Q: The target is an interleukin-25-like protein from Scomber: MKEFNRTWHMNMPQPPASASLKDSHTCKQAAKEMIGEPHQRALAPWKYSIDTDNNRIPNKIAVAKCLCRGCIINQREKHDYNSVPVKASLMVLRKSRCPHDPDKYVFKTEFILIPVACTCVVPNSS

The starting design is a 63-residue minibinder: SINVTLTPEEQESPAVRRELERLMVKYDPFLTRDQIDMIFDRYVILGYQIKDGELFLLVVPRQ

Predicted starting complex, target first:
């Protein structure tokens, strides 16, 4: 019956009230801990940060921020590999001012790319 | 292109709201109920335009 609220597109993670208390804040901390949720145990670990935009619906989106430039190998950051964001497309409503009347606004649908995770990759060959 | 301007009565009509919600979901099928409700709670929709397969809603803040 009802799959219309369930989309591949996105159920955006809600920012947890205590996300900052449980998430690793640095690459070094993530490499040392390697425990908990997948983003805390990834070889390219990430934290969630709140992107706030008052001209967008939803106003707040949780986005992934890679904690490392390299990747974690044997509890250490190795720069032979790179952490890169994985981005997904999200449809949002964009608010802008009406060009003909500054007291009015226009909502328009828009696709944006947001980072939803990080992954460990070999560097582009040189 | 389709352009619709709503009268003040239509702006607050439940039947018109149902049609606007149908259009919003048609052109942005990922809108959630909470997002739609927030739009109607915070804005008055004055009209809409459909151009090049995109929906544009003309609004003012409610109050």
């Amino acid at each position: 019956m009802k799959e219309f609220n369930r989309t591949w597109h996105m159920n955006m993670p809600q920012p947890p009230a205590s996300a900052s208390l449980k998430d690793s804040h640095t690459c070094k901390q993530a490499a040392k801990e390697m425990i908990g949720e997948p983003h805390q145990r990834a070889l390219a670990p990430w934290k969630y940060s709140i992107d706030t935009d008052n001209n967008r619906i939803p106003n707040k989106i949780a986005v992934a921020k890679c904690l490392c430039r390299g990747c974690i190998i044997n509890q250490r950051e190795k720069h032979d590999y790179n952490s890169v964001p994985v981005k997904a497309s999200l449809m949002v409503l964009r608010k802008s001012r009406c060009p003909h009347d500054p007291d009015k606004y226009v909502f328009k649908t828009e696709f944006i790319l947001i980072p939803v995770a990080c992954t460990c990759v070999v560097p582009n060959s040189s | 292109s389709i352009n619709v301007t709503l009268t003040p009565e239509e702006q607050e009509s439940p039947a018109v709201r149902r049609e606007l919600e149908r259009l919003m979901v048609k052109y942005d099928p990922f809108l959630t109920r909470d997002q739609i409700d927030m739009i109607f709670d915070r804005y008055v929709i004055l009209g809409y335009q459909i151009k090049d397969g995109e929906l544009f809603l003309l609004v003012v803040p409610r109050q």

How does it sit on the target?

A: The structures and binding effects described here are all predicted, and none is measured. The binder's third strand pairs with a target strand, through backbone hydrogen bonds from Leu57 to target Phe107 and from Val59 to target Tyr105. Its second strand adds side-chain contacts, its third helix rests against target Ile57, and its loop from Asp28 to Leu31 covers target Met91 and Leu93. Each candidate is compared with the reference, meaning the best design so far.

Q: Binder Leu46, in the second strand, lies against target Lys104. Does mutating Leu46 to Tyr retain, exceed or fall short of the reference's binding?

A: It is predicted to fall short. The candidate has no reliable placement on the target, so its contacts cannot explain why.

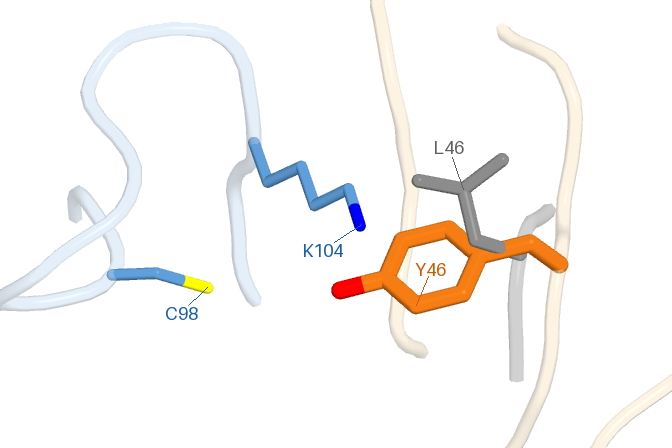
Leu46 to Tyr is shown near target Cys98 and Lys104, with the old side chain gray, the new one orange and target residues blue. These views use one predicted model apiece and draw its polar contacts as dashes; the description keeps to bonds found in a majority of the models.

Q: Binder Leu57 both hydrogen-bonds to target Phe107 and packs against it. Does Leu57 to Ala tend to improve or spoil binding?

A: It tends to spoil predicted binding, and the pose becomes uncertain. Alanine can still make backbone hydrogen bonds, so the likely cost is the loss of leucine's hydrophobic bulk.

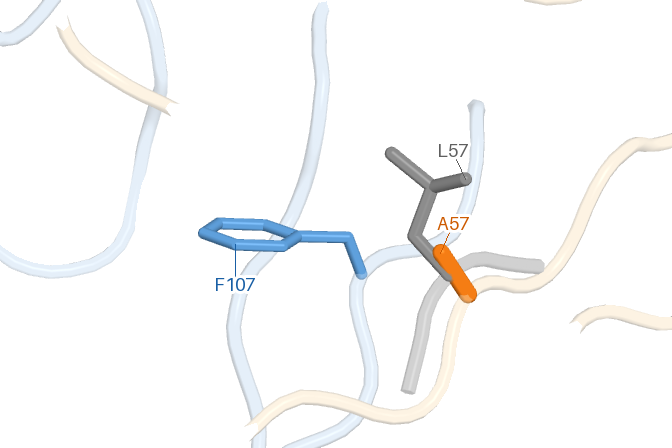
Leu57 to Ala is shown beside target Phe107.

Q: Binder Leu31 touches target Leu93 from the loop, and Met38 touches target Ile57 from the third helix. Could Leu31 to Ala with Met38 to Phe boost binding?

A: No, the pair is expected to reduce it, and no clear binding arrangement emerges. Alanine may leave a gap, or phenylalanine may fit less well than flexible methionine, but the effects cannot be separated.

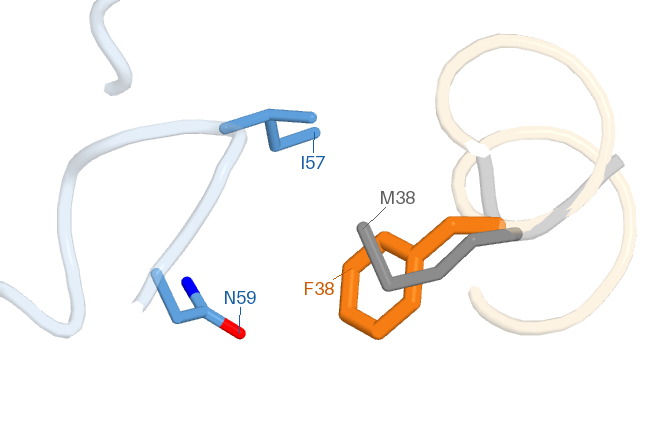
Met38 to Phe is shown near target Ile57 and Asn59, with the candidate laid onto the reference's pose.

Q: With only Leu31 to Met, at that same contact with target Leu93, does the binder lose affinity?

A: Yes, predicted affinity is lost, and the methionine's contacts are uncertain. Both side chains are hydrophobic, which suggests that leucine's branched shape matters here.

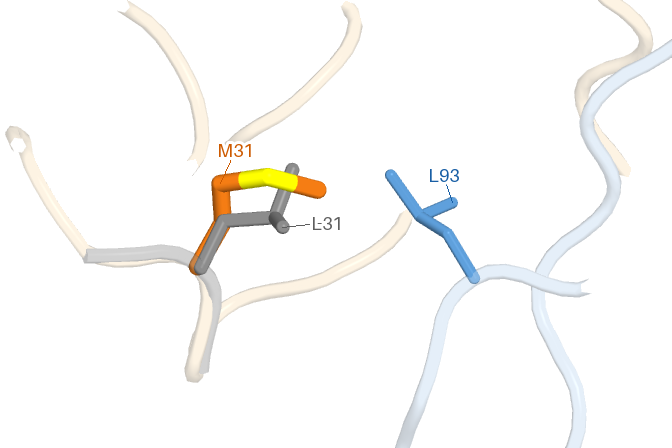
Leu31 to Met is shown beside target Leu93, with the candidate superimposed on the reference's pose.

Q: Binder Val60, in the third strand, rests on target Lys104. Before I put Val60 to Trp on the order sheet, does it hurt binding?

A: Yes, modelled binding suffers. There is no dependable pose to inspect, though the large indole ring may be hard to accommodate beside the target loop carrying Lys104.

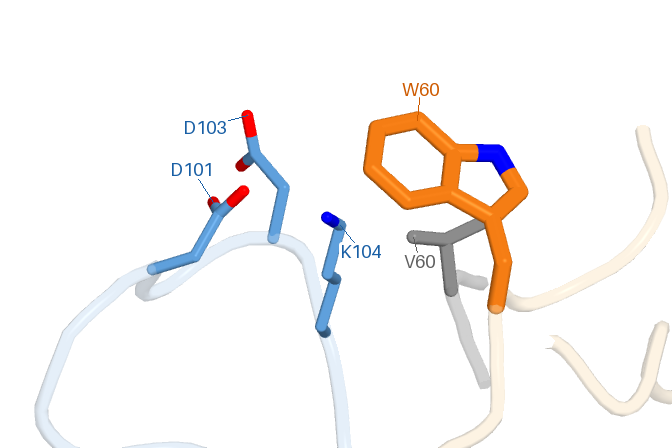
Val60 to Trp is shown with target Asp101, Asp103 and Lys104.

Q: Ile39 in the binder's third helix contacts target Ile57, and Glu54 in its third strand forms a salt bridge with target Lys108. Would Ile39 to Val plus Glu54 to Trp be a step backward?

A: Yes, computed binding worsens, with no settled placement. The pair trims a hydrophobic side chain and removes a charge, and either change could be responsible.

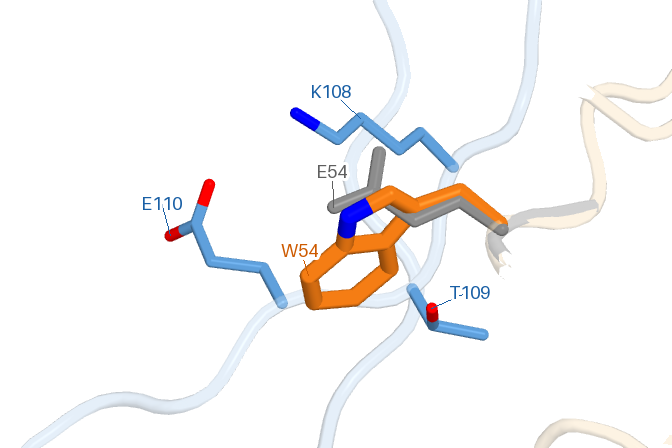
Glu54 to Trp is shown near target Lys108, Thr109 and Glu110, with the candidate laid onto the reference's pose.

Q: Binder Val59 pairs with the backbone of target Tyr105 and nestles against both Tyr105 and Phe107. Does Val59 to Phe match, exceed or fall short of the reference?

A: It falls far short in predicted binding and cannot be placed with confidence. Valine is compact and favors strands, so it plausibly fits beside those target rings better than another ring does.

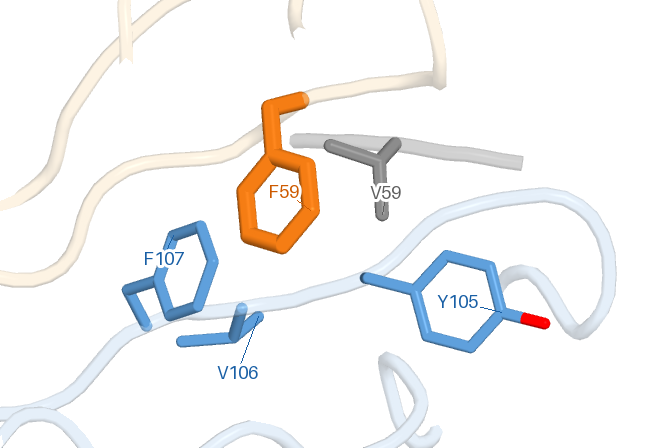
Val59 to Phe is shown with target Tyr105, Val106 and Phe107.

Q: At the same spot against target Tyr105 and Phe107, does Val59 to Tyr tend to improve or spoil binding?

A: It is predicted to spoil it badly, again leaving the pose in doubt. Adding a hydroxyl apparently does not make up for the ring's bulk.

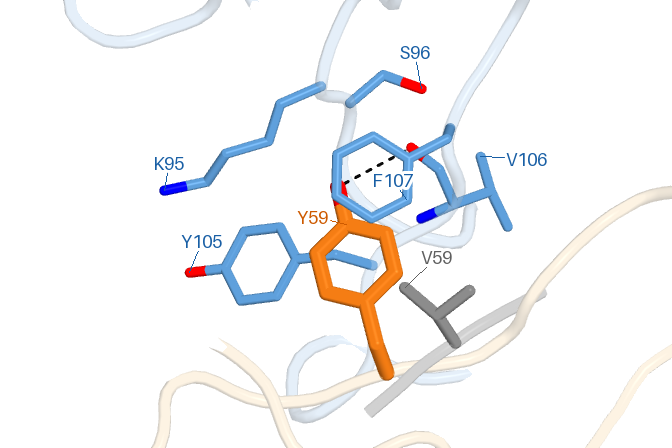
Val59 to Tyr is shown with target Lys95, Ser96, Tyr105, Val106 and Phe107.

Q: Binder Tyr43, in the second strand, hydrogen-bonds to target Lys95 and lies against Lys95 and Phe107. Could Tyr43 to Trp boost binding?

A: Yes, it is expected to, and this candidate becomes the reference. Trp43 gives up the hydrogen bond but touches target Tyr105 as well as Lys95 and Phe107, while binder Ile39 gains contact with Phe107. Broader coverage of this aromatic patch probably outweighs the lost bond.

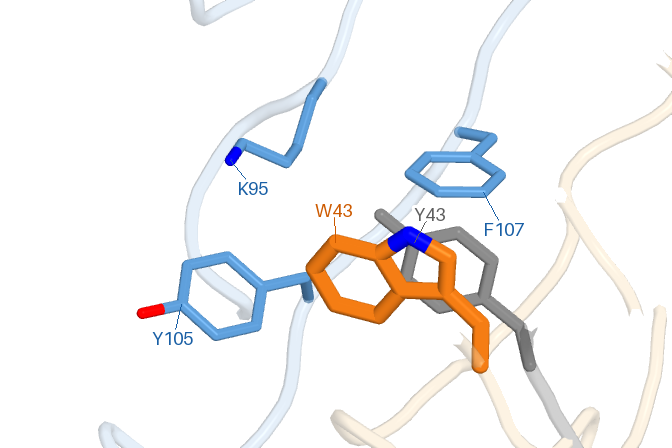
Tyr43 to Trp is shown against target Lys95, Tyr105 and Phe107.

Q: In this reference, the binder's loop residue Pro29 just grazes target His9 and Met91, and Leu46 still meets target Lys104. Does combining Pro29 to Glu with Leu46 to Ile lose affinity?

A: Yes, computed affinity drops, and the new contacts are unclear. Losing proline may loosen the loop, or isoleucine's different branching may pack less well, but neither mutation is isolated.

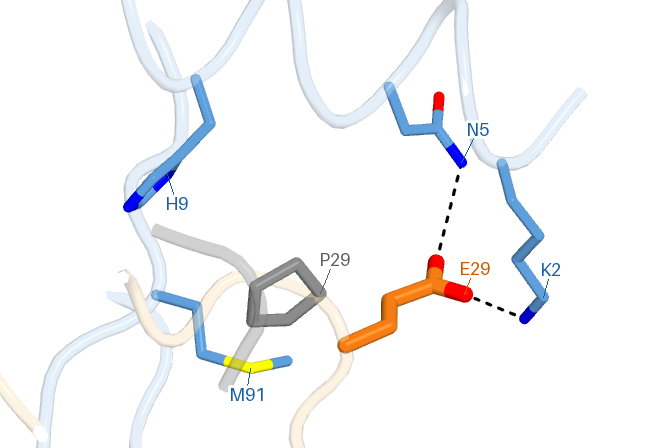
Pro29 to Glu is shown near target Lys2, Asn5, His9 and Met91.

Q: Before I order Val59 to Asn, changing the binder's contact with target Tyr105 and Phe107, does it hurt binding?

A: Yes, predicted binding suffers greatly, with no trustworthy pose. Asparagine is near valine in size but polar and less suited to strands, so being small is probably not enough here.

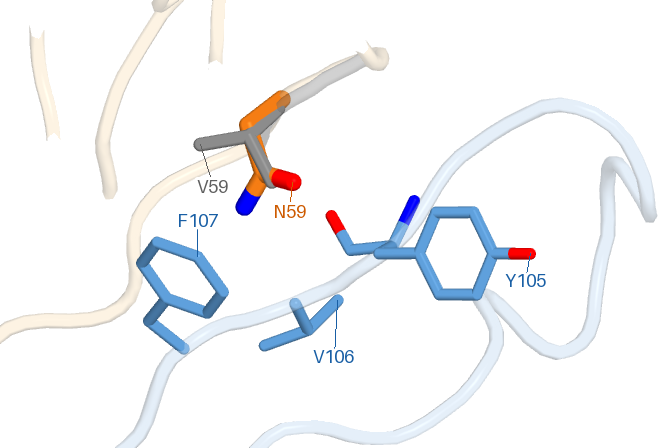
Val59 to Asn is shown with target Tyr105, Val106 and Phe107, with the candidate overlaid on the reference's pose.

Q: Binder Pro61, further along the third strand, leans on target Tyr105, as Val59 does. Would Val59 to Phe together with Pro61 to Val be a step backward?

A: Yes, a large one in modelled binding, and the placement is unresolved. Phe59 alone does similar harm in the starting design, so it may account for the loss, while the effect of Val61 remains unknown.

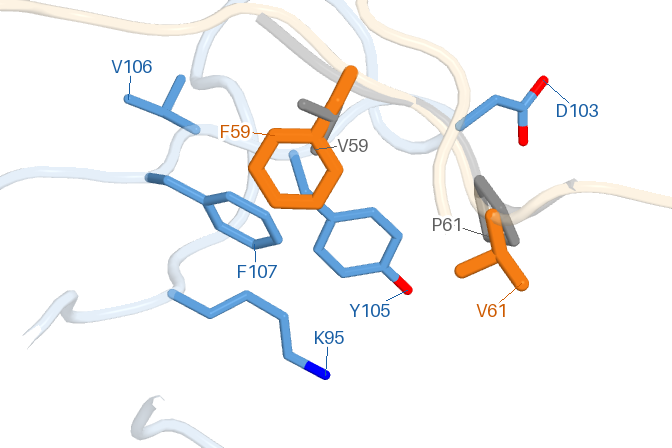
Val59 to Phe and Pro61 to Val are shown near target Lys95, Tyr105 and Phe107, with the candidate laid onto the reference's pose.

Q: Gln11 in the binder's first helix makes no consistent target contact, and Gln35 in its third helix touches target Ile57. Does Gln11 to Arg with Gln35 to Glu retain, exceed or fall short of the reference's binding?

A: It is predicted to exceed it, so both mutations join Trp43 in the reference. Glu35 keeps the Ile57 contact and forms a salt bridge with target Arg6. That arginine also gains a salt bridge to binder Asp28 and packing from binder Phe30. Arg11 has no lasting contact, so charge pairing by Glu35 is the likelier explanation, though no candidate separates the mutations.

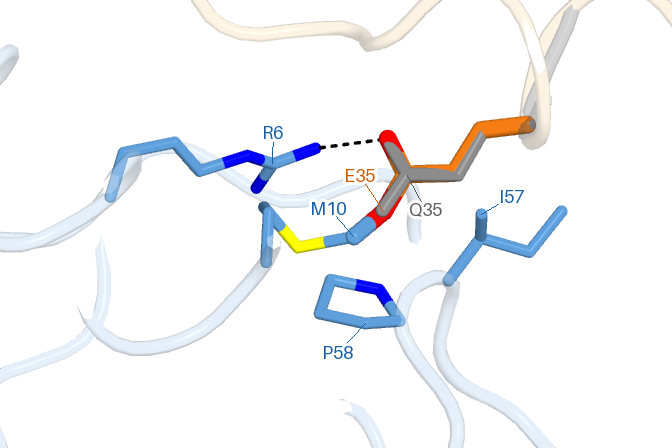
Gln35 to Glu is shown with target Arg6, Met10, Ile57 and Pro58, with the old binder laid onto the new pose.

Q: Binder Asp28 now pairs with target Arg6 and lies against target Met91. Does Asp28 to Met tend to improve or spoil binding?

A: It improves predicted binding greatly and is carried into the reference. Met28 settles against target Leu93, and binder Phe30 gains contacts with target Met91, Val92 and Leu93. The Asp28 salt bridge disappears, as do the bridge from binder Glu54 to target Lys108 and a backbone hydrogen bond from binder Leu55 to target Thr109. Replacing the charge with a flexible, nonpolar side chain probably lets the loop lie more snugly on this hydrophobic strand, outweighing those losses.

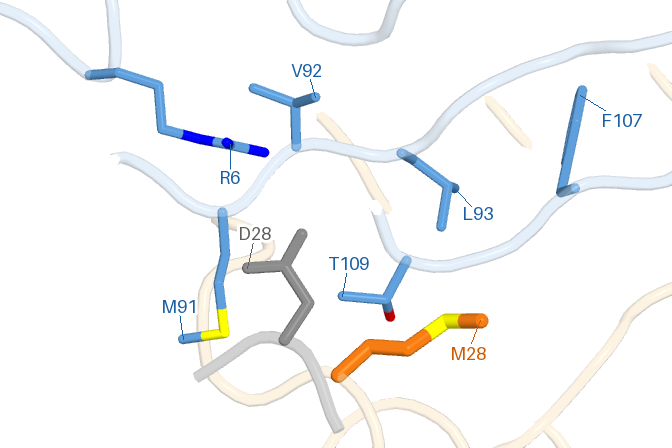
Asp28 to Met is shown with target Arg6, Met91, Val92, Leu93, Phe107 and Thr109.

Q: Binder Trp43 covers target Lys95, Tyr105 and Phe107. Could Trp43 to Glu boost binding?

A: No, binding is expected to stay about level, and the reference keeps Trp43. Glu43 forms a salt bridge with Lys95 and still touches Phe107, but not Tyr105, and binder Ile39 loses its Phe107 contact. The charge pair seems to compensate for the reduced packing.

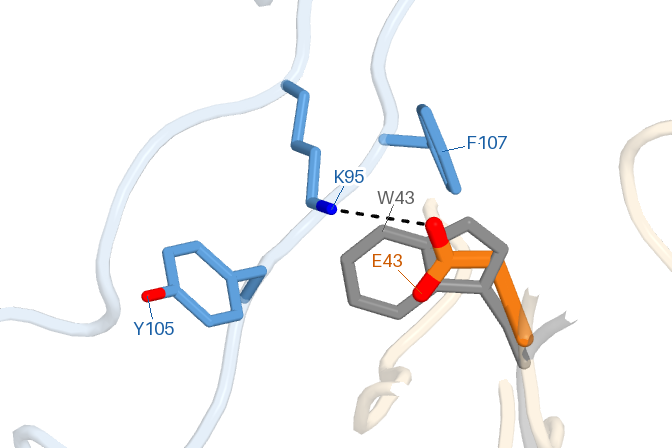
Trp43 to Glu is shown with target Lys95, Tyr105 and Phe107.

Q: Binder Val59 still hydrogen-bonds to target Tyr105 and sits against Tyr105 and Phe107. Does Val59 to Tyr lose affinity in the current reference?

A: Yes, predicted affinity is lost, so valine stays. Tyr59 keeps the backbone bond and those contacts, and also reaches target Val106. Binder Trp43, however, loses target Tyr105 and picks up target Ile57. The added ring may be displacing its neighbor from a better position.

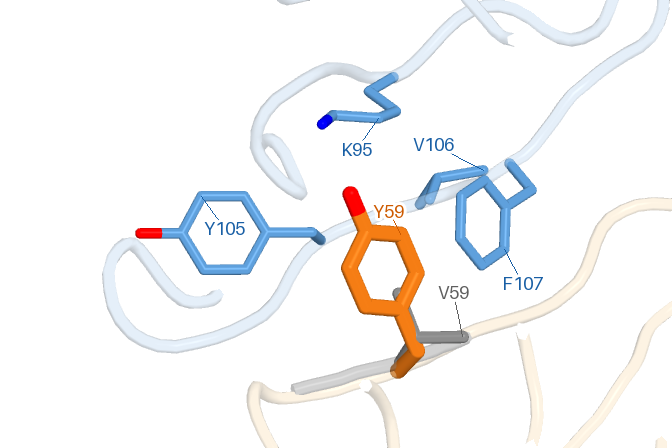
Val59 to Tyr is shown with target Lys95, Tyr105, Val106 and Phe107.

Q: Which design comes out best overall?

A: The one carrying Gln11 to Arg, Asp28 to Met, Gln35 to Glu and Tyr43 to Trp. It is predicted to bind far better than the starting design, with a confidently modelled interface.

Its sequence is: SINVTLTPEERESPAVRRELERLMVKYMPFLTRDEIDMIFDRWVILGYQIKDGELFLLVVPRQ

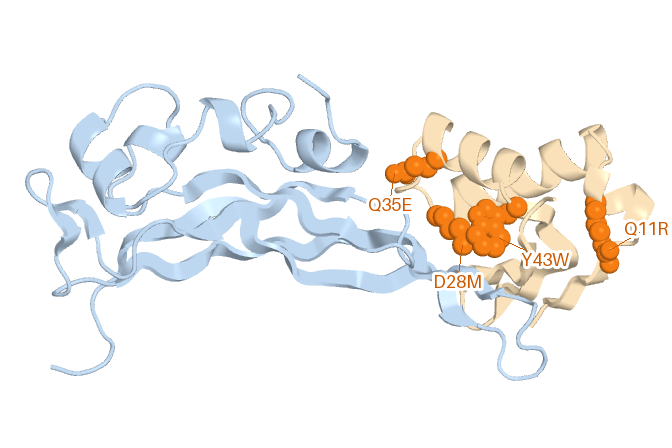
The whole final complex is shown with the target pale blue, the binder pale orange and the side chains that differ from the start as orange spheres.

Q: What does this target want from a binder?

A: The predictions favor strand pairing surrounded by hydrophobic packing. Binder Leu57 and Val59 anchor the pairing at target Phe107 and Tyr105, with leucine preferred over alanine at 57 and a compact, nonpolar, branched residue at 59. Binder Leu46, Phe56, Leu58, Val60 and Pro61 extend the packing along target Lys104 to Lys108. Binder position 43 accepts either tryptophan across the aromatic patch or glutamate paired with target Lys95.

Over target Met91 to Leu93, the predictions favor a hydrophobic binder loop of Met28, Phe30 and Leu31, even at the cost of salt bridges. Binder Glu35, Met38 and Ile39 cover target Ile57, although the bridge from Glu35 to target Arg6 is not among the final design's contacts.

Above all, the predictions argue against phenylalanine, tyrosine or asparagine at binder position 59. They also disfavor tyrosine at 46, tryptophan at 60, methionine at 31, and leaving aspartate at 28 beside the target's hydrophobic strand.